The target was a polyketide cyclase/dehydrase from Asticcacaulis.

Target sequence: MALKVEKRIGIQTPVDTVYEILQDIEGWVQWSPIHKEAKGKLGFGAPVRFMEHYEGLGDWEINGFVSDWSPLSHIHIGVPKKFYEGSLIRFYELNILSDTACDFAIGAQFSGFLSEREGKKYRSYLREGFAKFAEALKAKAEGTI

Starting minibinder sequence: SRRERAFRKDIEKYREALRDLAEALRALAEARGDRERRRARYEVEYLLSKVIYYYRMILRFFQ

This is the structural model for those sequences.
């Protein structure tokens, strides 16, 4: 059984534009309102580190690895946890709607008894932060440049 | 054995990734225009990472 916290947004650009922004993980600090730090480079099993800030909750450190990835489609970051804590996956997913539009989703999946309880406790803060991330990504992709 | 089955699966994944990488490199060489070339480059980078990953998994069998 799993708890999923997710925000979706339509972006009026080709999927390529959004992916180019997302694949540059270390560039996220330049535009994402929730990232204080973003370290890593895409590669199977490659380490990724985020220091995120959620209004009302505070700072949240993520130390994970690229657990799955496909260009123009998705990036999944697995967060290793002790066996009794369950698991956490952060996901960033794209779907093509047309040559000029795509759909973006950002989220977290909490699996396991303790992980799901933690997810429920924080889900409103995460939804707000994910919404801010999604809106900023949309603004950057659709921006005047 | 389970260990040997995993090893054979890793070999098959490695071979598959090599074939896909070869095809992606051909697509990159034949790409016309910035968008097609950029997408081909993304695919090559992805497949190269996959090749390296499965090669490492194969080598762990001999540790």
């Amino acid at each position: 059984m799993a708890l999923k916290v997710e925000k979706r947004i339509g972006i009026q650009t080709p999927v390529d534009t959004v992916y180019e922004i997302l694949q540059d993980i270390e560039g996220w600090v330049q535009w994402s309102p929730i990232h204080k730090e973003a370290k890593g480079k895409l590669g199977f099993g490659a380490p990724v580190r985020f220091m995120e800030h959620y209004e009302g909750l505070g700072d949240w450190e993520i130390n994970g690895f690229v657990s799955d990835w496909s260009p123009l489609s998705h990036i999944h970051i697995g967060v290793p946890k002790k066996f009794y804590e369950g698991s956490l996956i952060r996901f960033y997913e794209l779907n093509i709607l047309s040559d000029t539009a795509c759909d973006f989703a950002i989220g977290a999946q909490f699996s396991g008894f303790l992980s799901e309880r933690e997810g429920k406790k924080y889900r409103s803060y995460l939804r707000e932060g994910f919404a801010k991330f999604a809106e900023a990504l949309k603004a950057k992709a659709e921006g005047t440049i | 054995s389970r260990r040997e089955r995993a090893f054979r699966k890793d070999i098959e994944k490695y071979r598959e990734a090599l074939r896909d990488l070869a095809e992606a490199l051909r697509a990159l060489a034949e790409a016309r225009g910035d968008r097609e070339r950029r997408r081909a480059r993304y695919e090559v980078e992805y497949l190269l990472s996959k090749v390296i990953y499965y090669y490492r998994m194969i080598l762990r069998f001999f540790q």

All structures and binding outcomes described here were computed, not measured.

The first variant combined Y46W and Y53F in the binder's second helix, and the predicted outcome against the starting design was a gain. Y46 had rested against target F44, W69 and P71. Tryptophan kept those contacts, reached S70 and formed a hydrogen bond to the backbone of W69, while F53 met target F44 as the tyrosine had. The broader indole ring and its NH donor were the likelier source of the gain, though neither edit was tested alone. This variant became the template, the design on which further edits were made.

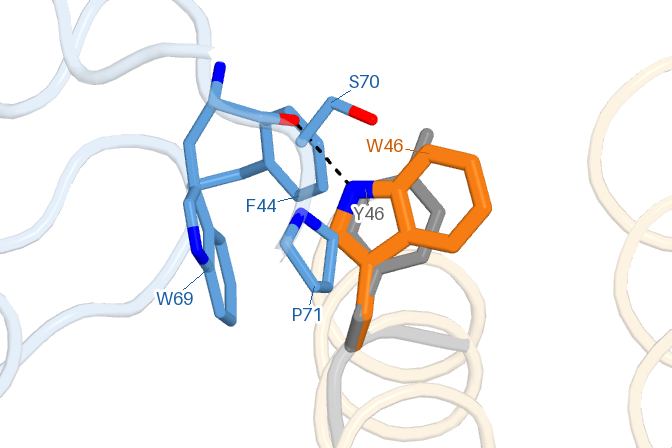
Y46W beside target F44, W69, S70 and P71, with the old side chain in gray, the new one in orange and target residues in blue. Here and below, any dashes link polar atoms that lie close in one sampled model; a bond that most other predictions lack is treated as absent in the text.

Variant K50E behaved in the prediction as a weaker binder than the template. Both side chains lay against target F44, and binder R41 even gained a salt bridge to target E20, so the contacts did not explain the loss. Lysine's longer carbon chain or positive charge may have suited the aromatic neighbor better.

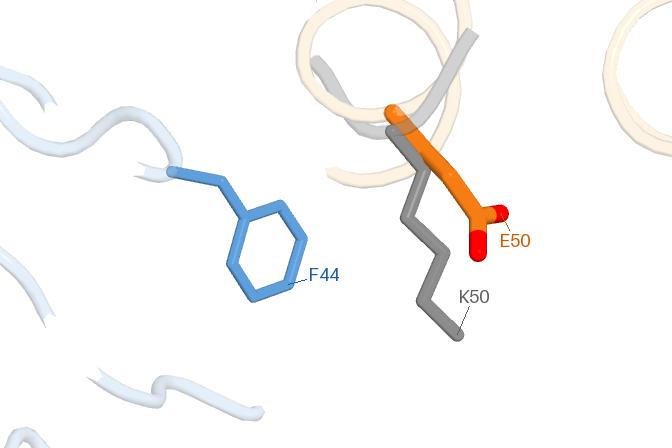
K50E next to target F44.

Together, E45W and F53N were predicted to make the design bind far worse. In the template, E45 only grazed target W69, while F53 leaned on target F44. The variant could not be placed on the target with confidence, leaving no new contacts to read. Trading an aromatic ring for a small polar amide plausibly uncovered F44, although the bulky W45 could also have interfered.

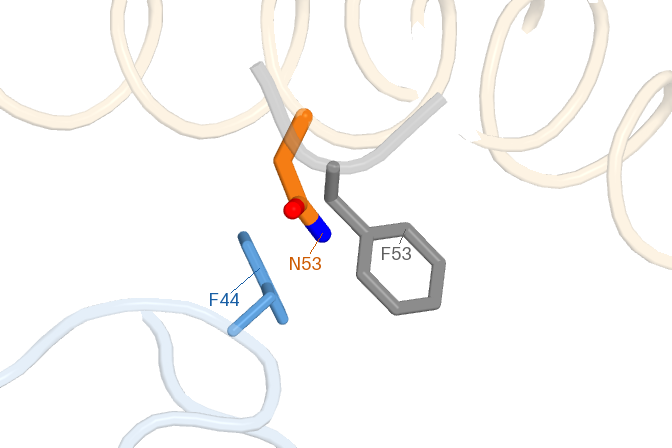
F53N next to target F44.

R39N with S49I, compared with the template, produced much looser predicted binding and no reliable docked structure. R39 had formed a salt bridge with target D16 and touched L72. S49 had hydrogen-bonded to the backbone of target F44 while sitting against W69. Asparagine lacks arginine's charge and reach, and isoleucine puts a branched hydrocarbon in place of a small hydroxyl, so either edit could have been responsible.

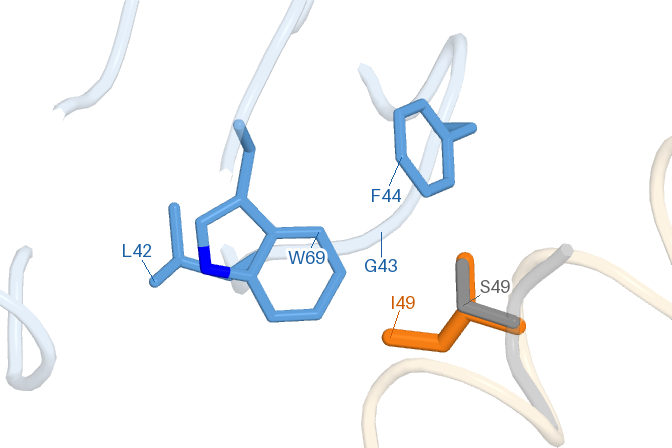
S49I laid onto the template's pose, with target L42, G43, F44 and W69.

The predicted outcome for R35G with Y42Q was a large loss, and the binder's position became uncertain. R35 had made a salt bridge to target D16. In this template, Y42 lay across target Y19, P71 and L72 and hydrogen-bonded to E20. Glycine removes the charge and tends to destabilize helices, while glutamine can form hydrogen bonds but offers no ring to cover that patch.

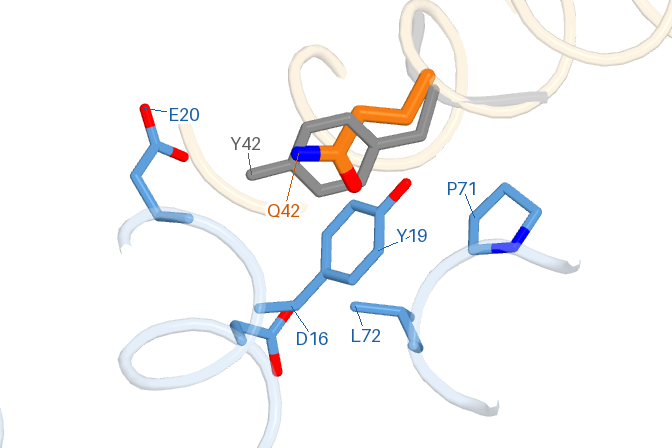
Y42Q laid onto the template's pose, with target D16, Y19, E20, P71 and L72.

The variant carrying R35K and S49V was modelled as a severely compromised binder, with no dependable placement. Lysine retained the charge that R35 had presented to target D16, though with less reach. Valine is only a little larger than serine, but its side chain cannot bond to the backbone of target F44. The seemingly mild pair was poorly tolerated, and the contribution of each edit remained unknown.

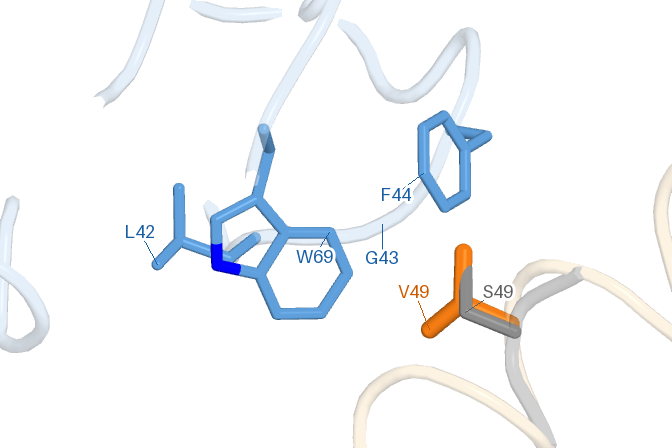
S49V laid onto the template's pose, with target L42, G43, F44 and W69.

R39L and Y42V made the design bind far worse in the prediction, which settled on no trustworthy complex. Leucine might have preserved R39's contact with target L72, but could not pair with D16. Valine was probably too short to span target Y19, P71 and L72 as Y42 had. Hydrophobic character alone did not appear sufficient for this pair of positions.

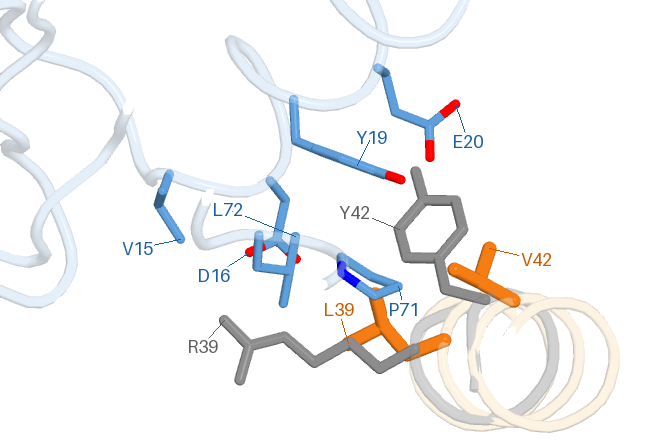
Y42V and R39L near target V15, D16, Y19, E20, P71 and L72.

R39A with S49N produced much looser computed binding than the template, again without a credible pose. Alanine gave up the arginine's means of reaching target D16 and L72. Asparagine kept position 49 polar, but its larger amide may not have fitted where serine met the target's F44 backbone and W69.

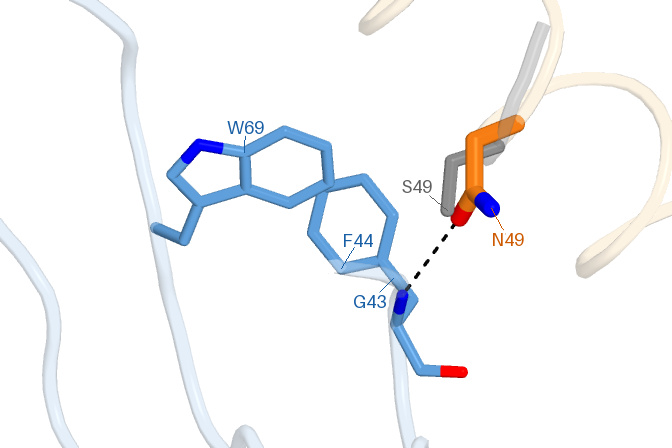
S49N near target G43, F44 and W69.

For R35E with W46I, the predicted outcome was a large loss, and the arrangement of the complex was unresolved. Glutamate put a negative charge where R35 had paired with target D16, inviting repulsion. Isoleucine lacked both the flat face that W46 had spread over target F44, W69, S70 and P71 and the NH that could bond to the W69 backbone.

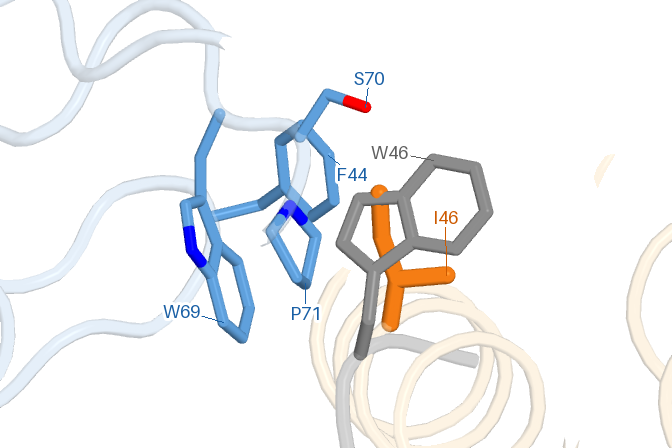
W46I near target F44, W69, S70 and P71.

Variant Y42F/S49A behaved as a weaker binder in the model. Each edit removed a hydroxyl. F42 still covered target Y19, P71 and L72 and touched E20, but the hydrogen bond to E20 was gone. A49 stayed against target F44 and W69 without the backbone hydrogen bond, and binder R39 gained some nonpolar contact with target D16. The missing hydrogen bonds could account for the loss. That it was milder than in the earlier variants at these positions suggested that keeping a ring at 42 and a small residue at 49 preserved the fit.

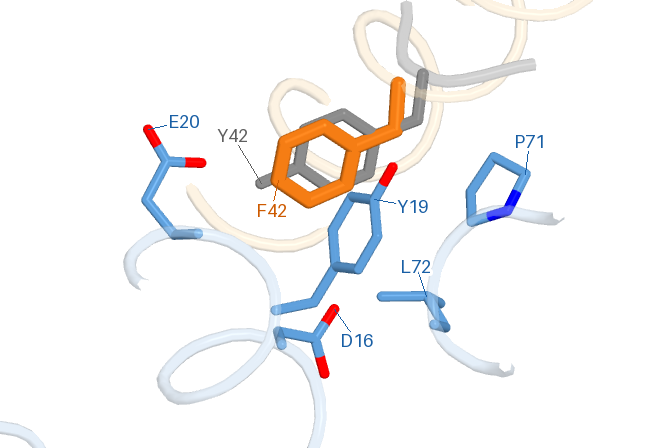
Y42F near target D16, Y19, E20, P71 and L72.

K9R and R37K were predicted to make the design bind about the same as the template. Neither position, one in each binder helix, touched the target consistently before or after, and both edits conserved a positive charge. They were not carried forward.

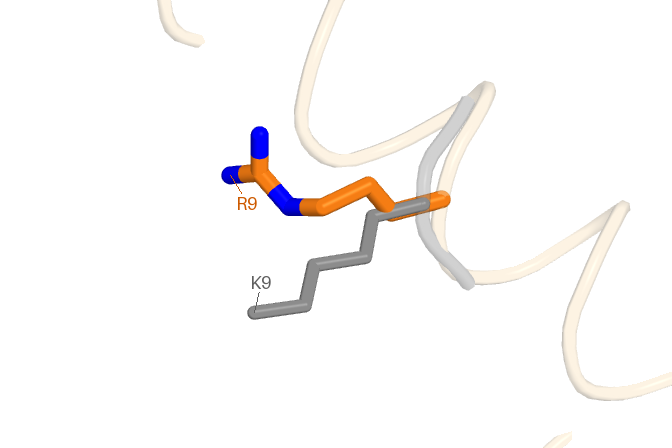
K9R, with no target residue close enough to be drawn.

L21Y with L25R, compared with the template, produced tighter predicted binding. Both positions lay in the binder's first helix, and neither the old nor the new side chains made lasting contact with the target, so the contacts offered no explanation. An indirect effect on how the first helix supported the second was possible. The template now carried these edits along with Y46W and Y53F.

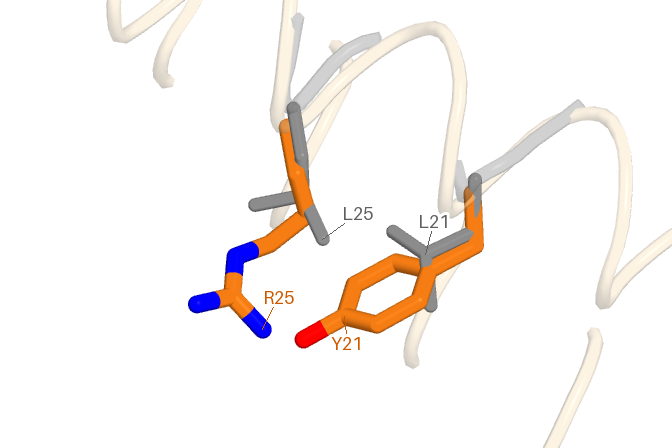
L21Y and L25R, with no target residue close enough to be drawn.

The predicted outcome for R38N with F53K against this new template was a large loss, with no convincing placement. R38 had only brushed target E20, whereas F53 had rested on target F44. As with F53N, the variant lacked a ring at 53, which pointed toward a need for an aromatic there, although both tests included another edit.

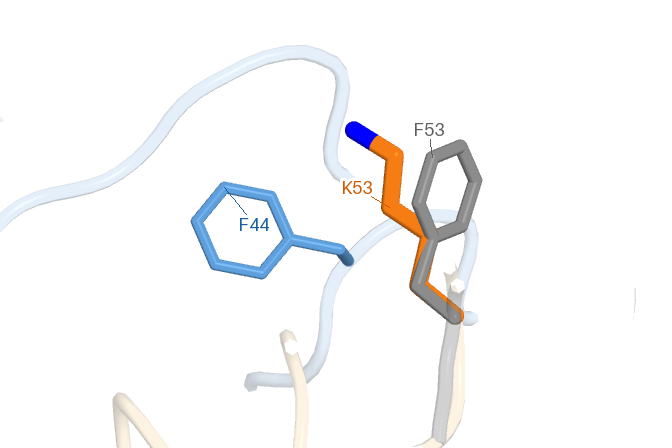
F53K laid onto the template's pose, with target F44.

Variant W46R/F53Y was modelled as a much weaker binder. R46 still touched target F44, W69 and P71, but lost the S70 contact and the hydrogen bond to the W69 backbone. Y53 met target F44 and G45. Nearby, binder E45 settled against target W69 while S49 lost its contact with that residue. Since tyrosine had occupied position 53 in the starting design, suspicion fell mainly on arginine, a flexible, charged substitute for an indole in a largely nonpolar site.

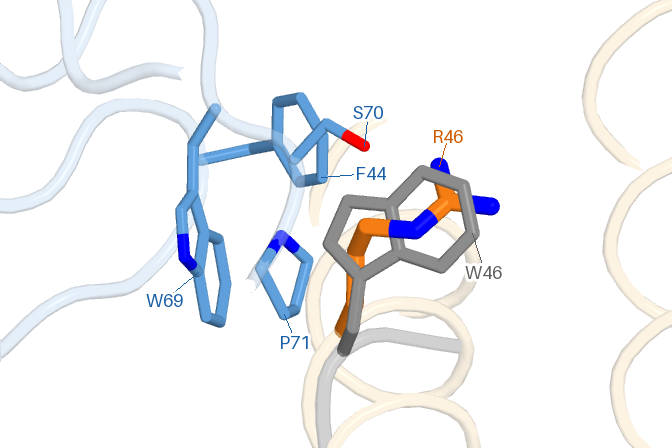
W46R near target F44, W69, S70 and P71.

S49F and K50F made the design bind far worse in the prediction, and no reliable complex emerged. Both original residues had touched target F44, so additional rings might have seemed a natural match. However, S49 sat close enough to hydrogen-bond to the target's backbone, and a phenyl group there would remove that bond and probably crowd the site. The effect of F50 could not be separated.

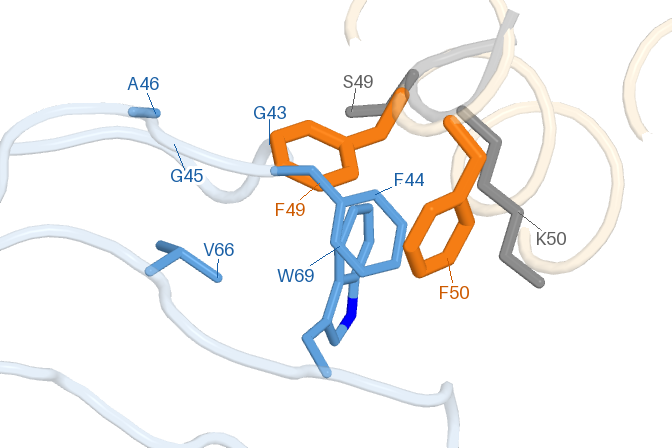
S49F and K50F laid onto the template's pose, with target G43, F44, G45, A46, V66 and W69.

Y42L with W46L produced much looser predicted binding than the template, leaving the pose in doubt. These rings, one helical turn apart, had covered a stretch of the target from Y19 and L72 across P71 to W69 and F44. Leucines are hydrophobic and favor helices, but they offer less surface and could not replace W46's hydrogen bond.

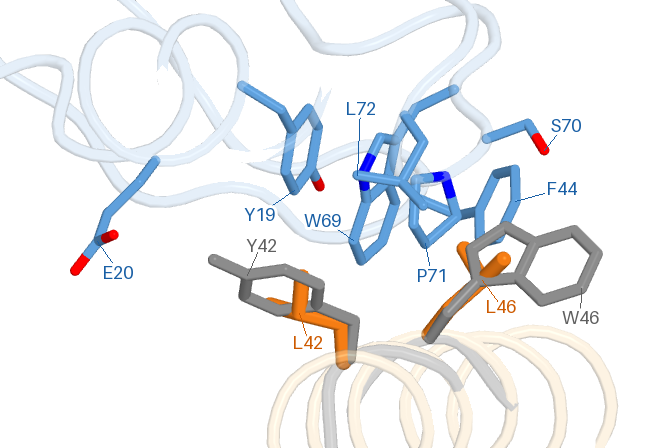
W46L and Y42L laid onto the template's pose, with target Y19, E20, F44, W69, S70, P71 and L72.

For R39H with S49I, the computed outcome was a large loss, and the binder found no well-defined position. Histidine is shorter than arginine and usually neutral, making it a poor replacement in the salt bridge to target D16. Isoleucine again displaced the serine that had bonded to the target's F44 backbone. As in the earlier pairing of S49I with R39N, the two effects were confounded.

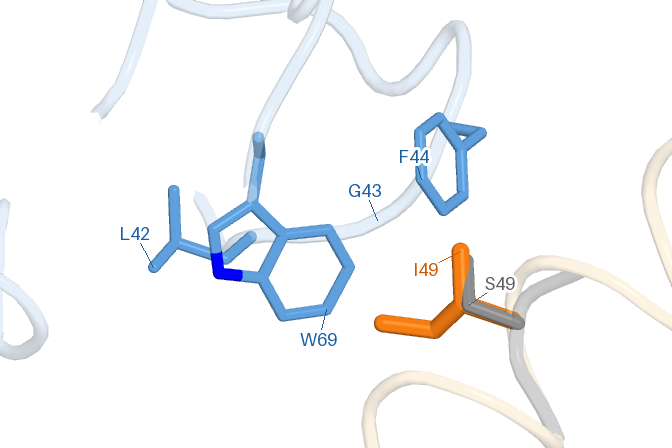
S49I laid onto the template's pose, with target L42, G43, F44 and W69.

Variant Y42W behaved in the prediction as an improved binder. In this template, Y42 touched target Y19, P71 and L72 but no longer showed the hydrogen bond to E20. Tryptophan kept those contacts and extended onto D16 and E20 in the target's helix. Because the edit stood alone, the gain could be assigned to it, most plausibly through the larger ring covering more surface. It was carried forward.

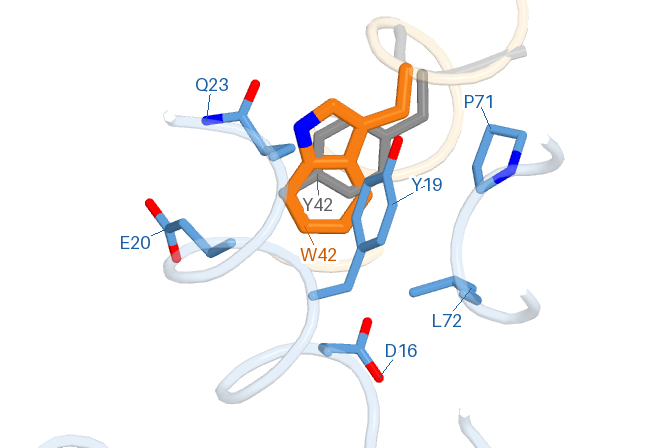
Y42W near target D16, Y19, E20, Q23, P71 and L72.

That variant was the best design overall, carrying L21Y, L25R, Y42W, Y46W and Y53F. It was predicted to bind far better than the starting design, with a confidently modelled interface.

Final sequence: SRRERAFRKDIEKYREALRDYAEARRALAEARGDRERRRARWEVEWLLSKVIFYYRMILRFFQ

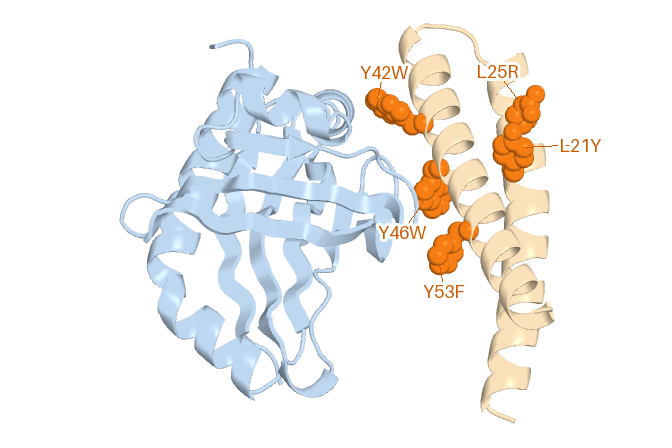
The final complex, with the target in pale blue, the binder in pale orange and the side chains that differ from the start as orange spheres.

Against this target, the predictions favored an interface carried by one face of the binder's second helix. At its center they favored large aromatics: W42 over target D16, Y19, E20, P71 and L72, and W46 over target F44, W69, S70 and P71, with a hydrogen bond to the W69 backbone. At one end, R35 and R39 supplied long, positive side chains for target D16. At the other, target F44 was met by a small hydrogen-bonding serine at 49, lysine in preference to glutamate at 50, and a ring at 53. The pair Y21 and R25 was also favored, without steady target contact.

The predictions argued against smaller or nonaromatic residues at 42 and 46, replacing either arginine, anything bulkier than serine at 49, an acid at 50, and polar nonaromatic residues at 53. Apart from K50E, these warnings came from paired edits, so they are less certain for any single position.